Sequence variants of a minibinder against a human putative decarboxylase

The target is human putative 2-oxo-4-hydroxy-4-carboxy-5-ureidoimidazoline decarboxylase: MDIEKVNSMDLGEFVDVFGNATERCPLIAAAVWSQRPFSDLEDLEKHFFAFIDALAQSGQEGILRCHPDLAGSELQRGTLTAESQREQSGAGLRSLGADERLRLAELNAQYRARFGFPFVLAARFSDRTAVPRELARRLLCPSAQELRTALGEVKKIGSLRLADLLRADPAKL

The starting design is a 72-residue minibinder: MTREERKRELREIIREAAAGNLTPPEFINRFFALQERSDRENGKFDPPDVQETIEIFVEGVMRVLEARRRAR

Modelled complex:
Amino acid sequence: MDIEKVNSMDLGEFVDVFGNATERCPLIAAAVWSQRPFSDLEDLEKHFFAFIDALAQSGQEGILRCHPDLAGSELQRGTLTAESQREQSGAGLRSLGADERLRLAELNAQYRARFGFPFVLAARFSDRTAVPRELARRLLCPSAQELRTALGEVKKIGSLRLADLLRADPAKL
Amino acid sequence: MTREERKRELREIIREAAAGNLTPPEFINRFFALQERSDRENGKFDPPDVQETIEIFVEGVMRVLEARRRAR
């Protein structure tokens, strides 16, 4: 998909295509659409990141609250978004043993209790042994630092999803 | 906070946005602040309220963008 096609989309088309670039938060894509035209595909990504950075803490934490738990019940039930289902399954999180799932459920609960949002990690860059290790480590970080780290993971997820969308073969449109 | 009180406060945020009185970041900040307060006071996010909130969330953005276009 080229940038000319992106710039020609109306709001409905743009949100249909890019709405889950920020997991379950289509408002971000809708807001970014208002900043068209974009000079290239890297510029589109930069606008997503800049908009997230410009939000107050309440907006940034709200974005995080839209994300599912890693290795949680939604993954097991198959009720994640298509993107999240693929990402978590690709990291091996559907095949965890019972003890591993219990440990992650306990850590996820502690993380939510401390920070008020779910643990977010770009699962495509991780694996089933790294996830609990990172969760336990980040659980101990100062809250202001953890907010910045979590938003960094949101941006990594967004970057990967935008790259997937933009690599679509134009001849197949 | 009751379900009806949350709906009323959300409608007020949407009304401000439609009048051109909120930028998109301000709308998003206010929207999520209301959601967080409601969830905290109620102890958890009610699934029917989650679905309705998502629908209003998308509609709210449309109204903000429309209002800004009319104001130029």

The site is mostly helical and largely nonpolar. From the binder's second helix, Pro24, Pro25, Phe27 and Ile28 cover a patch formed by target Leu27, Phe51 and Leu55. Binder Asn29 hydrogen-bonds to the target backbone, and binder Phe32 lies across target Cys25, Gly59, Gly62 and Cys66. From the third helix, Phe57, Val61, Met62 and Leu65 meet a surface comprising target Leu11, Leu27, Ala30, Trp33 and Ser34.

All structures are modelled, and every binding outcome is a prediction drawn from them, not a measurement. Mutations are in the binder, and each design is compared with the reference, the best design up to that point.

Design 1 introduces p.Val50Gln and p.Arg69Glu, and predicted affinity is essentially unchanged. Neither third-helix position has a stable partner beforehand. Afterwards Gln50 only grazes target Thr81 and Glu69 remains unengaged, which may explain the indifference. The starting design remains the reference.

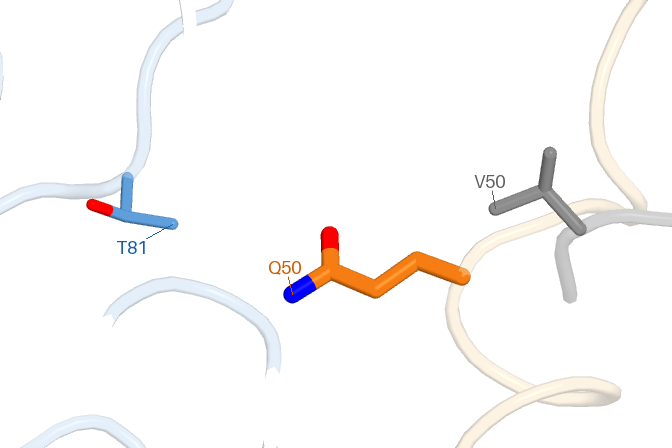
The p.Val50Gln site near target Thr81, with the old side chain in gray, the new one in orange and the target in blue. These views use one predicted model apiece and draw its polar contacts as dashes; the discussion ignores those that don't recur across predictions.

Design 2, with p.Val58Met and p.Leu65Met, is predicted to be tolerated, without gain. Met65 keeps leucine's contacts with target Trp33 and Ser34, as suits a similarly sized nonpolar residue. Met58 reaches target Leu11, Val15 and Ala30, where valine has no lasting contact, but this added packing brings no net benefit.

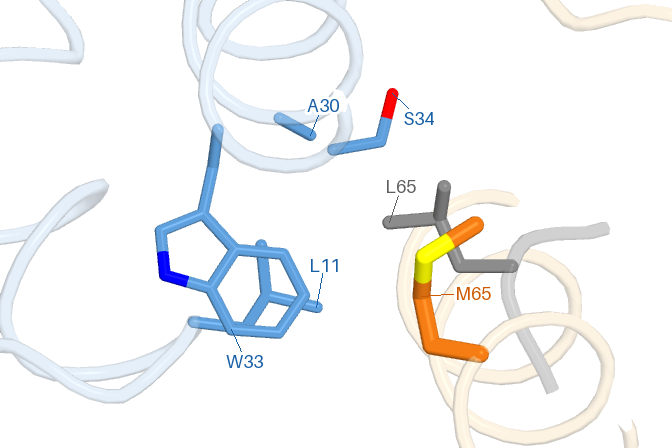
The p.Leu65Met site with target Leu11, Ala30, Trp33 and Ser34.

Design 3 combines p.Pro25Leu and p.Gln35Asn, giving a large predicted loss. Leu25 extends proline's contact with target Phe51 to Ala54 and Leu55, while position 35 stays off the target. The binder shifts, Asn29 and Phe32 lose hydrogen bonds, and Glu36 pairs with target Arg65 but nears the like-charged target Glu61. The rearrangement may be responsible, but it cannot be traced to one mutation.

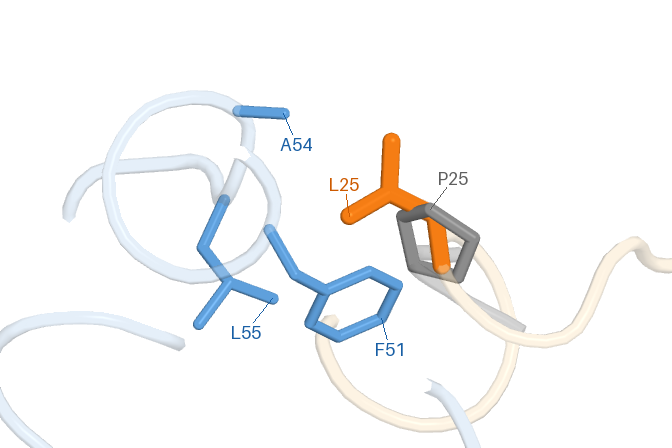
The p.Pro25Leu site with target Phe51, Ala54 and Leu55.

In design 4, p.Pro25Leu and p.Ile28Ala leave predicted affinity about level. Leu25 again spreads over target Phe51, Ala54 and Leu55, whereas Ala28 loses isoleucine's reach to target Leu27 and Leu55 and keeps only Phe51. The positions are a helical turn apart, so bulk added at one may offset bulk removed at the other.

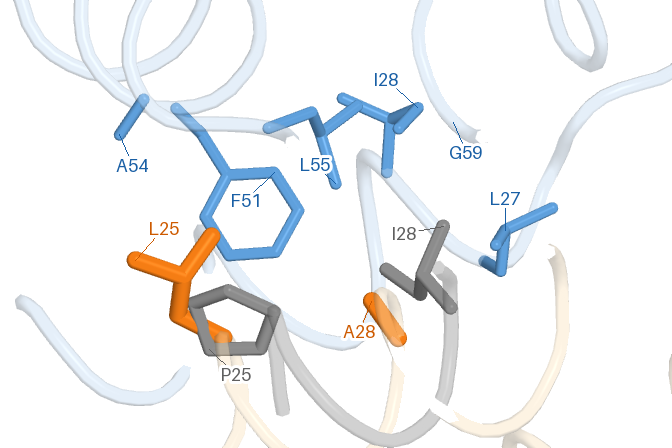
The p.Ile28Ala and p.Pro25Leu sites facing target Leu27, Phe51, Ala54 and Leu55.

Design 5 carries p.Phe32Met and p.Ala33Asn and is predicted to be severely damaging. No reliable complex is obtained, so the new contacts are unknown. In the reference, Ala33 just brushes target Ser58, while Phe32 covers target Gly59, Gly62 and the nearby cysteines. Glycines leave a shallow surface that plausibly suits a flat ring better than flexible methionine, although Asn33 may share the blame.

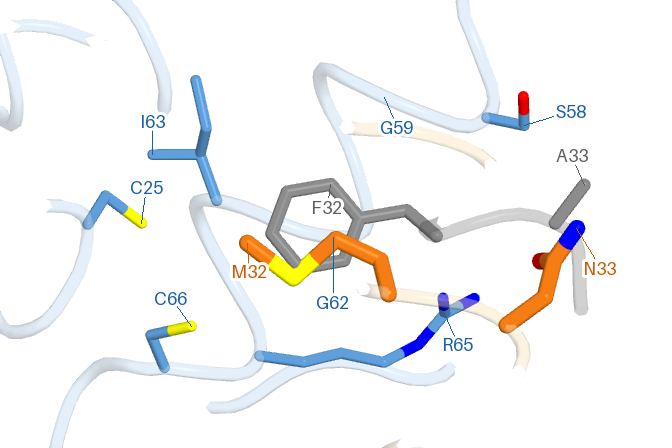
The p.Phe32Met and p.Ala33Asn sites with target Cys25, Ser58, Gly59, Gly62 and Cys66.

Design 6 combines p.Pro25Leu and p.Val58Thr, giving a large predicted gain. Leu25 adds target Ala54 and Leu55 to proline's contact with Phe51, and the previously unengaged position 58 lightly touches target Arg24. The binder resettles, bringing Pro24 onto target Leu27 and Ala31. Broader nonpolar coverage may help, but Leu25 makes the same contacts in designs 3 and 4 without a gain, so the credit belongs to the pair. This design becomes the reference.

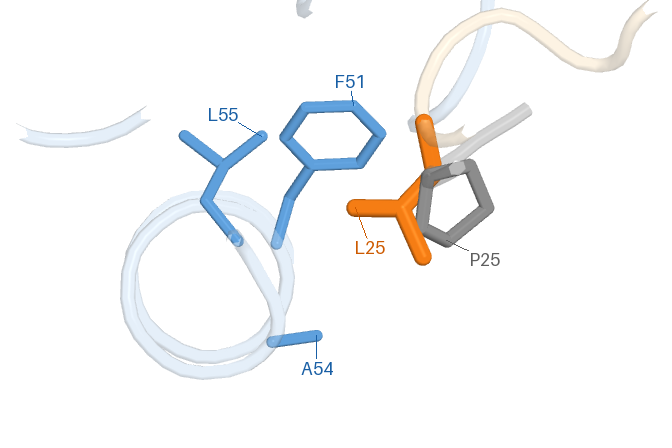
The p.Pro25Leu site against target Phe51, Ala54 and Leu55.

With p.Ile28Val and p.Phe57Ala, design 7 shows no appreciable predicted change. As the binder moves, Val28 retains target Phe51 and Leu55 and adds Leu27. Ala57 gives up the ring's contacts with target Cys25 and Cys66 and only skims Leu27. Binder Phe32 picks up target Cys25, Leu27 and Ile63, perhaps in compensation.

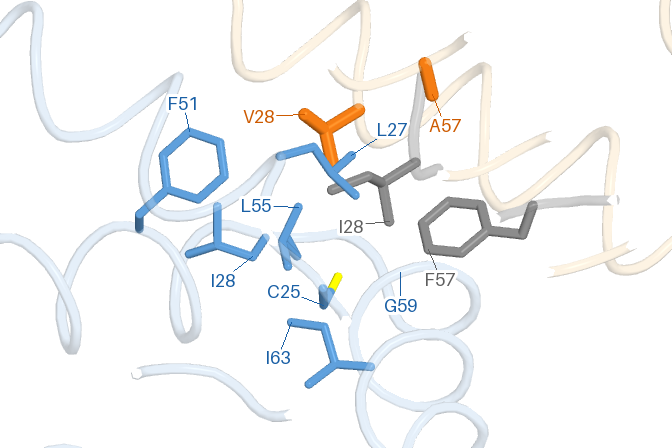
The p.Ile28Val and p.Phe57Ala sites with target Cys25, Leu27, Phe51, Leu55 and Ile63.

Design 8 introduces p.Ile28Asn and p.Leu65Gln, and predicted affinity decreases sharply. The binder can no longer be placed with confidence. In the reference, Ile28 rests on target Phe51 and Leu55, and binder Leu65 on target Val15, Pro26 and Leu27. Burying amides against such surfaces probably strips them of water without supplying hydrogen-bond partners, though the two effects cannot be separated.

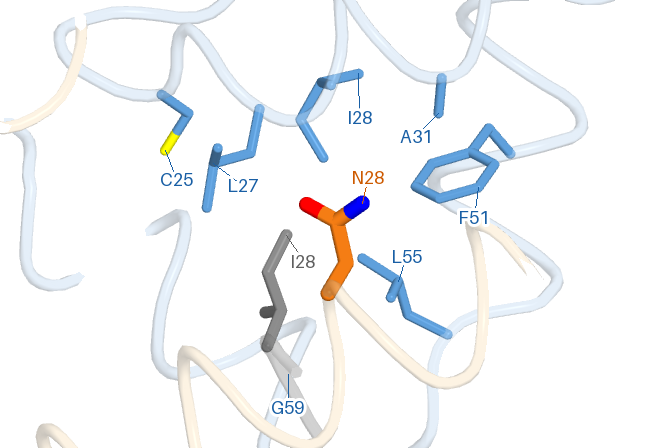
The p.Ile28Asn site with target Leu27, Ala31, Phe51 and Leu55.

Design 9, with p.Ile28Val and p.Arg69Glu, is predicted to be advantageous. Val28 adds target Leu27 to its contacts with Phe51 and Leu55. In a shifted pose, position 69 trades a salt bridge with target Asp16 for one with Arg36 and leans on target Trp33. The new pairing may secure the end of the third helix, but each mutation also occurs in an earlier neutral design, so context appears to matter. Both enter the reference.

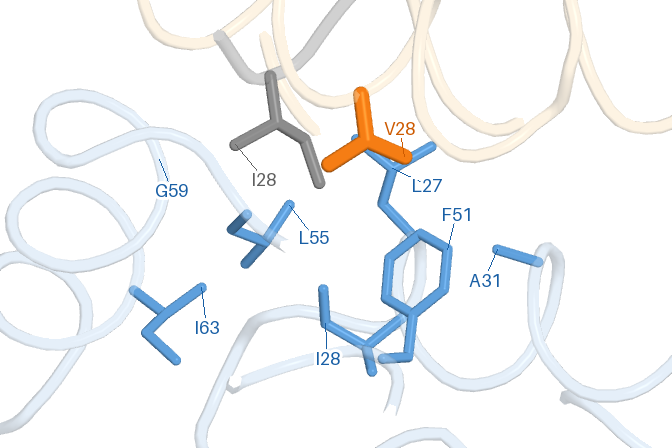
The p.Ile28Val site with target Leu27, Ala31, Phe51, Leu55 and Ile63.

In design 10, p.Phe31Val and p.Phe45His produce a large predicted loss. Val31 still touches target Leu27, and His45, in the binder's loop, keeps target Arg65 and adds Cys66. These local contacts do not explain the result. The binder also moves, separating Val28 from target Leu27 and breaking the hydrogen bond from binder Gln51 to the backbone of target Arg24, so the cost may be indirect.

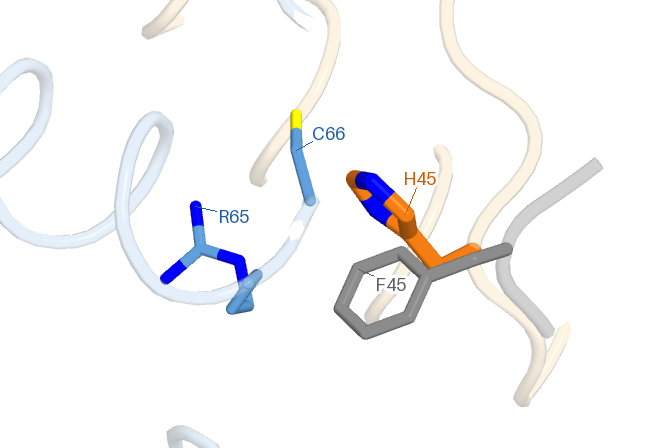
The p.Phe45His site beside target Arg65 and Cys66.

Design 11 carries p.Glu41Ile and p.Phe57Ala and is predicted to be tolerated, leaving the reference in place. Position 41 has no persistent partner with either side chain, and Ala57 still meets target Leu27 as phenylalanine does. As in design 7, the ring at position 57 appears dispensable.

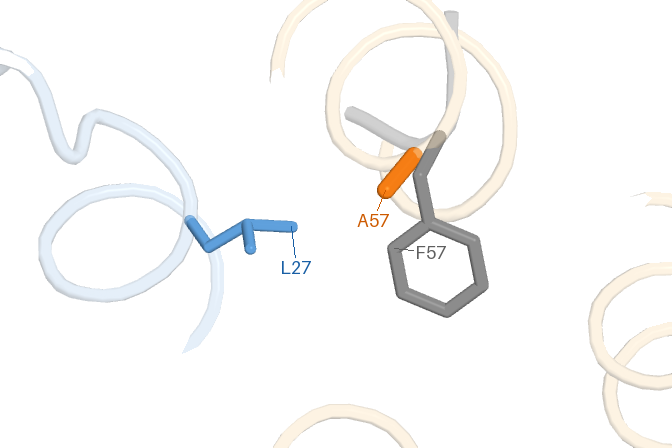
The p.Phe57Ala site beside target Leu27.

With p.Val28Ala and p.Leu65Ser in design 12, predicted affinity decreases steeply. Ala28 keeps target Phe51 but loses Leu27 and Leu55. Where Leu65 sits against target Leu11 and Ala30, the small, polar serine scarcely reaches Leu11 and Trp33. Both helices thus lose nonpolar packing. The tolerance of Ala28 in design 4 casts suspicion on Ser65, although the backgrounds differ.

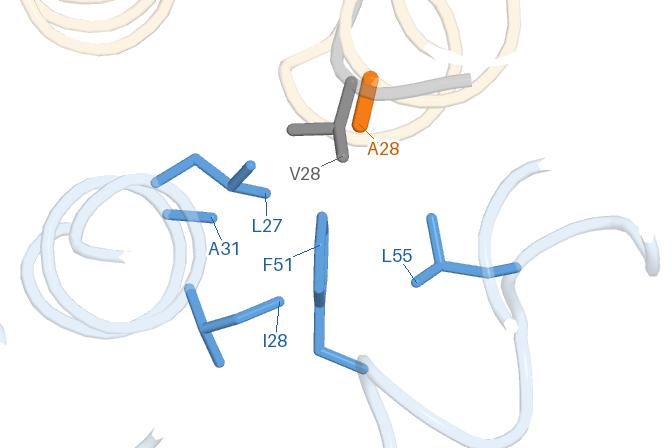
The p.Val28Ala site with target Leu27, Ala31, Phe51 and Leu55.

Design 13 combines p.Pro48Asp and p.Val50Gln for a slight predicted gain. Unlike valine, Gln50 hydrogen-bonds to the backbone of target Arg65. That bond is absent in design 1, suggesting that the long amide needs a suitable pose to find its partner. Position 48 stays clear of the target, though aspartate near the start of a helix can stabilize it. Both mutations are carried into the reference.

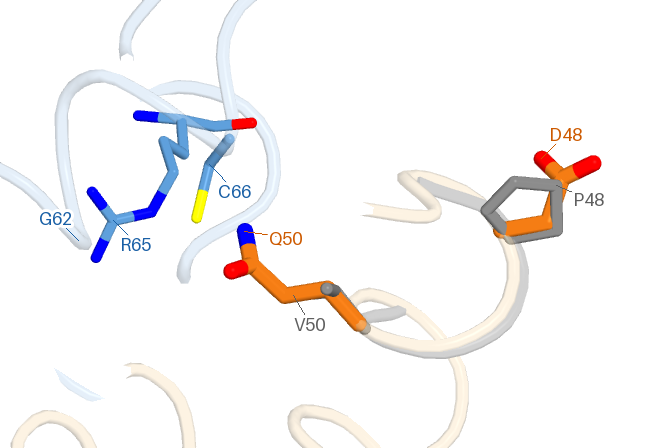
The p.Val50Gln and p.Pro48Asp sites with target Gly62, Arg65 and Cys66.

Design 14 combines p.Val28Ile and p.Val61Leu for a slight predicted loss. Ile28 has the same partners as valine. Leu61 turns a glancing contact with target Leu27 into full packing, and binder Thr58 joins it, while binder Phe45 leaves target Arg65. Extra bulk on an already covered leucine may cost a little contact elsewhere.

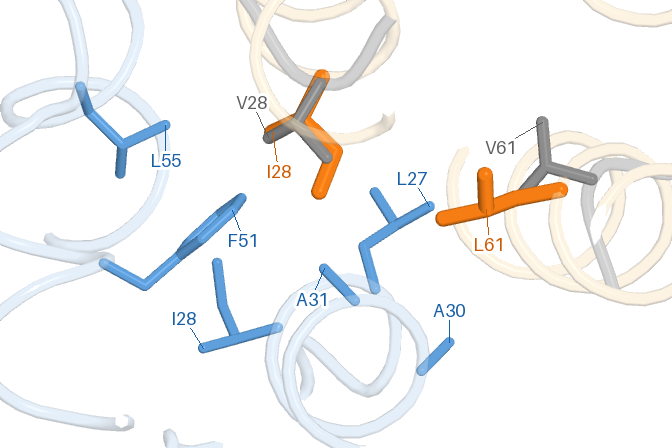
The p.Val28Ile and p.Val61Leu sites with target Leu27, Ala30, Phe51 and Leu55.

In design 15, p.Val28Ile and p.Phe31Val are predicted to be neutral. Ile28 holds target Leu27 and Phe51 but not Leu55, and Val31 loses the ring's contact with target Leu27. Tolerance of Val31 here hints that His45, or the combination, underlies the predicted loss in design 10.

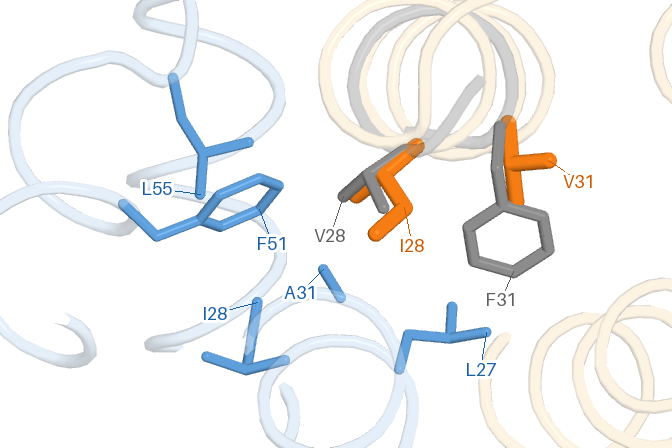
The p.Val28Ile and p.Phe31Val sites with target Leu27, Phe51 and Leu55.

Design 16 introduces p.Val28Ile and p.Phe57Ala, and predicted affinity holds steady. Position 28 keeps target Leu27, Phe51 and Leu55, and position 57 keeps target Leu27. Binder Phe32 and Val61 also close onto that leucine, possibly making up for the missing ring.

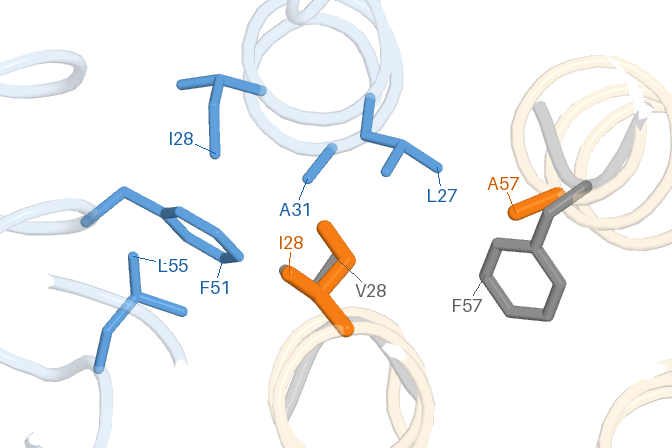
The p.Val28Ile and p.Phe57Ala sites with target Leu27, Phe51 and Leu55.

Design 17, with p.Val28Ile and p.Glu69Asp, is predicted to be tolerated but no better. Ile28 retains target Leu27 and Phe51 while losing Leu55. Asp69, although shorter than glutamate, preserves both the salt bridge to target Arg36 and the contact with Trp33, suggesting that either acid serves.

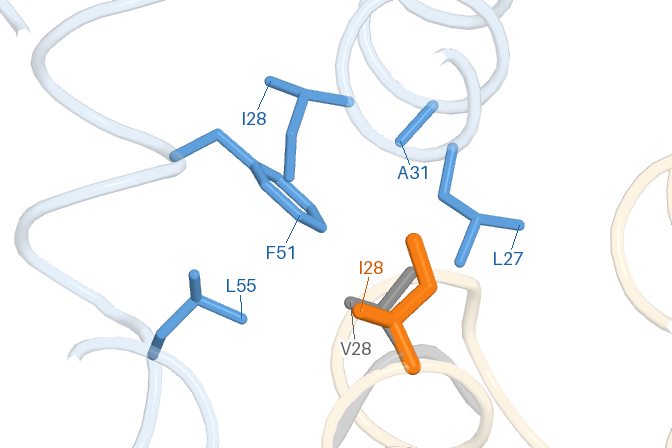
The p.Val28Ile site with target Leu27, Ala31, Phe51 and Leu55.

Design 18 carries p.Pro24Tyr and p.Leu65Trp and is predicted to be strongly damaging. Tyr24 adds target Ser34 to proline's contact with Ala31, and Trp65 keeps target Leu11 but exchanges Ala30 for Trp33 and Ser34. Meanwhile binder Val28 loses target Leu27, and binder Asn29 no longer packs against target Leu55 and Ala56. One or both bulky rings may prop the binder away from the central patch.

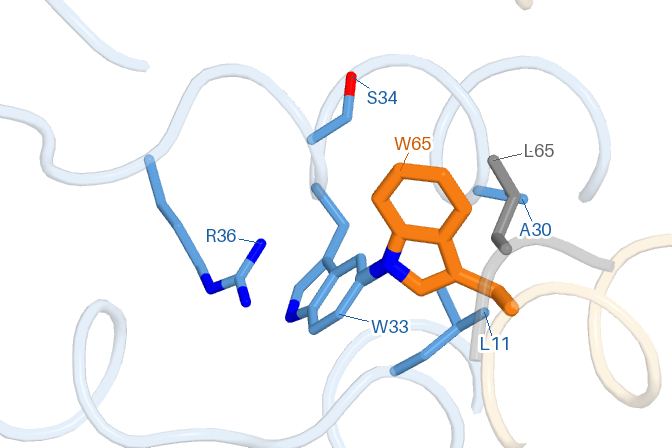
The p.Leu65Trp site with target Leu11, Ala30, Trp33, Ser34 and Arg36.

The best design overall is design 13, with a confidently modelled interface and a large predicted gain over the start. It carries p.Pro25Leu, p.Ile28Val, p.Pro48Asp, p.Val50Gln, p.Val58Thr and p.Arg69Glu.

Its sequence is: MTREERKRELREIIREAAAGNLTPLEFVNRFFALQERSDRENGKFDPDDQQETIEIFTEGVMRVLEARERAR

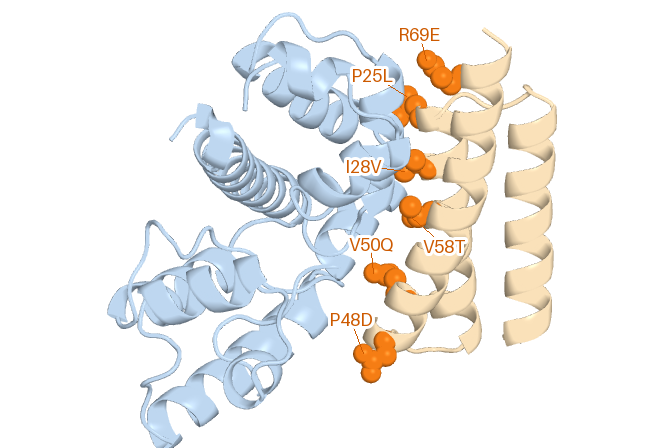
The whole final complex, with the target in pale blue, the binder in pale orange and side chains that differ from the start as orange spheres.

Because the mutations come in pairs, preferences at single positions are inferences. The predictions favor a nonpolar core, with binder Leu25 and either valine or isoleucine at position 28 covering target Leu27, Phe51 and Leu55, and the ring of binder Phe32 over target Gly59 and Gly62. On the third helix they favor a medium-sized nonpolar residue at position 65, near target Leu11 and Ala30; leucine serves, and methionine is tolerated in the starting background. Around this core, the favored binder places Thr58 on target Pro26, Phe45 on target Arg65 and an acid at position 69 beside target Arg36, while its amides at positions 29, 50 and 51 hydrogen-bond to the target backbone.

The rings at binder positions 31 and 57 appear less important, and extra contacts alone do not ensure a predicted gain. The predictions disfavor making binder positions 28 and 65 both polar or both small, placing large aromatics at 24 and 65 together, and the paired changes that replace Phe32, Gln35 or Phe45.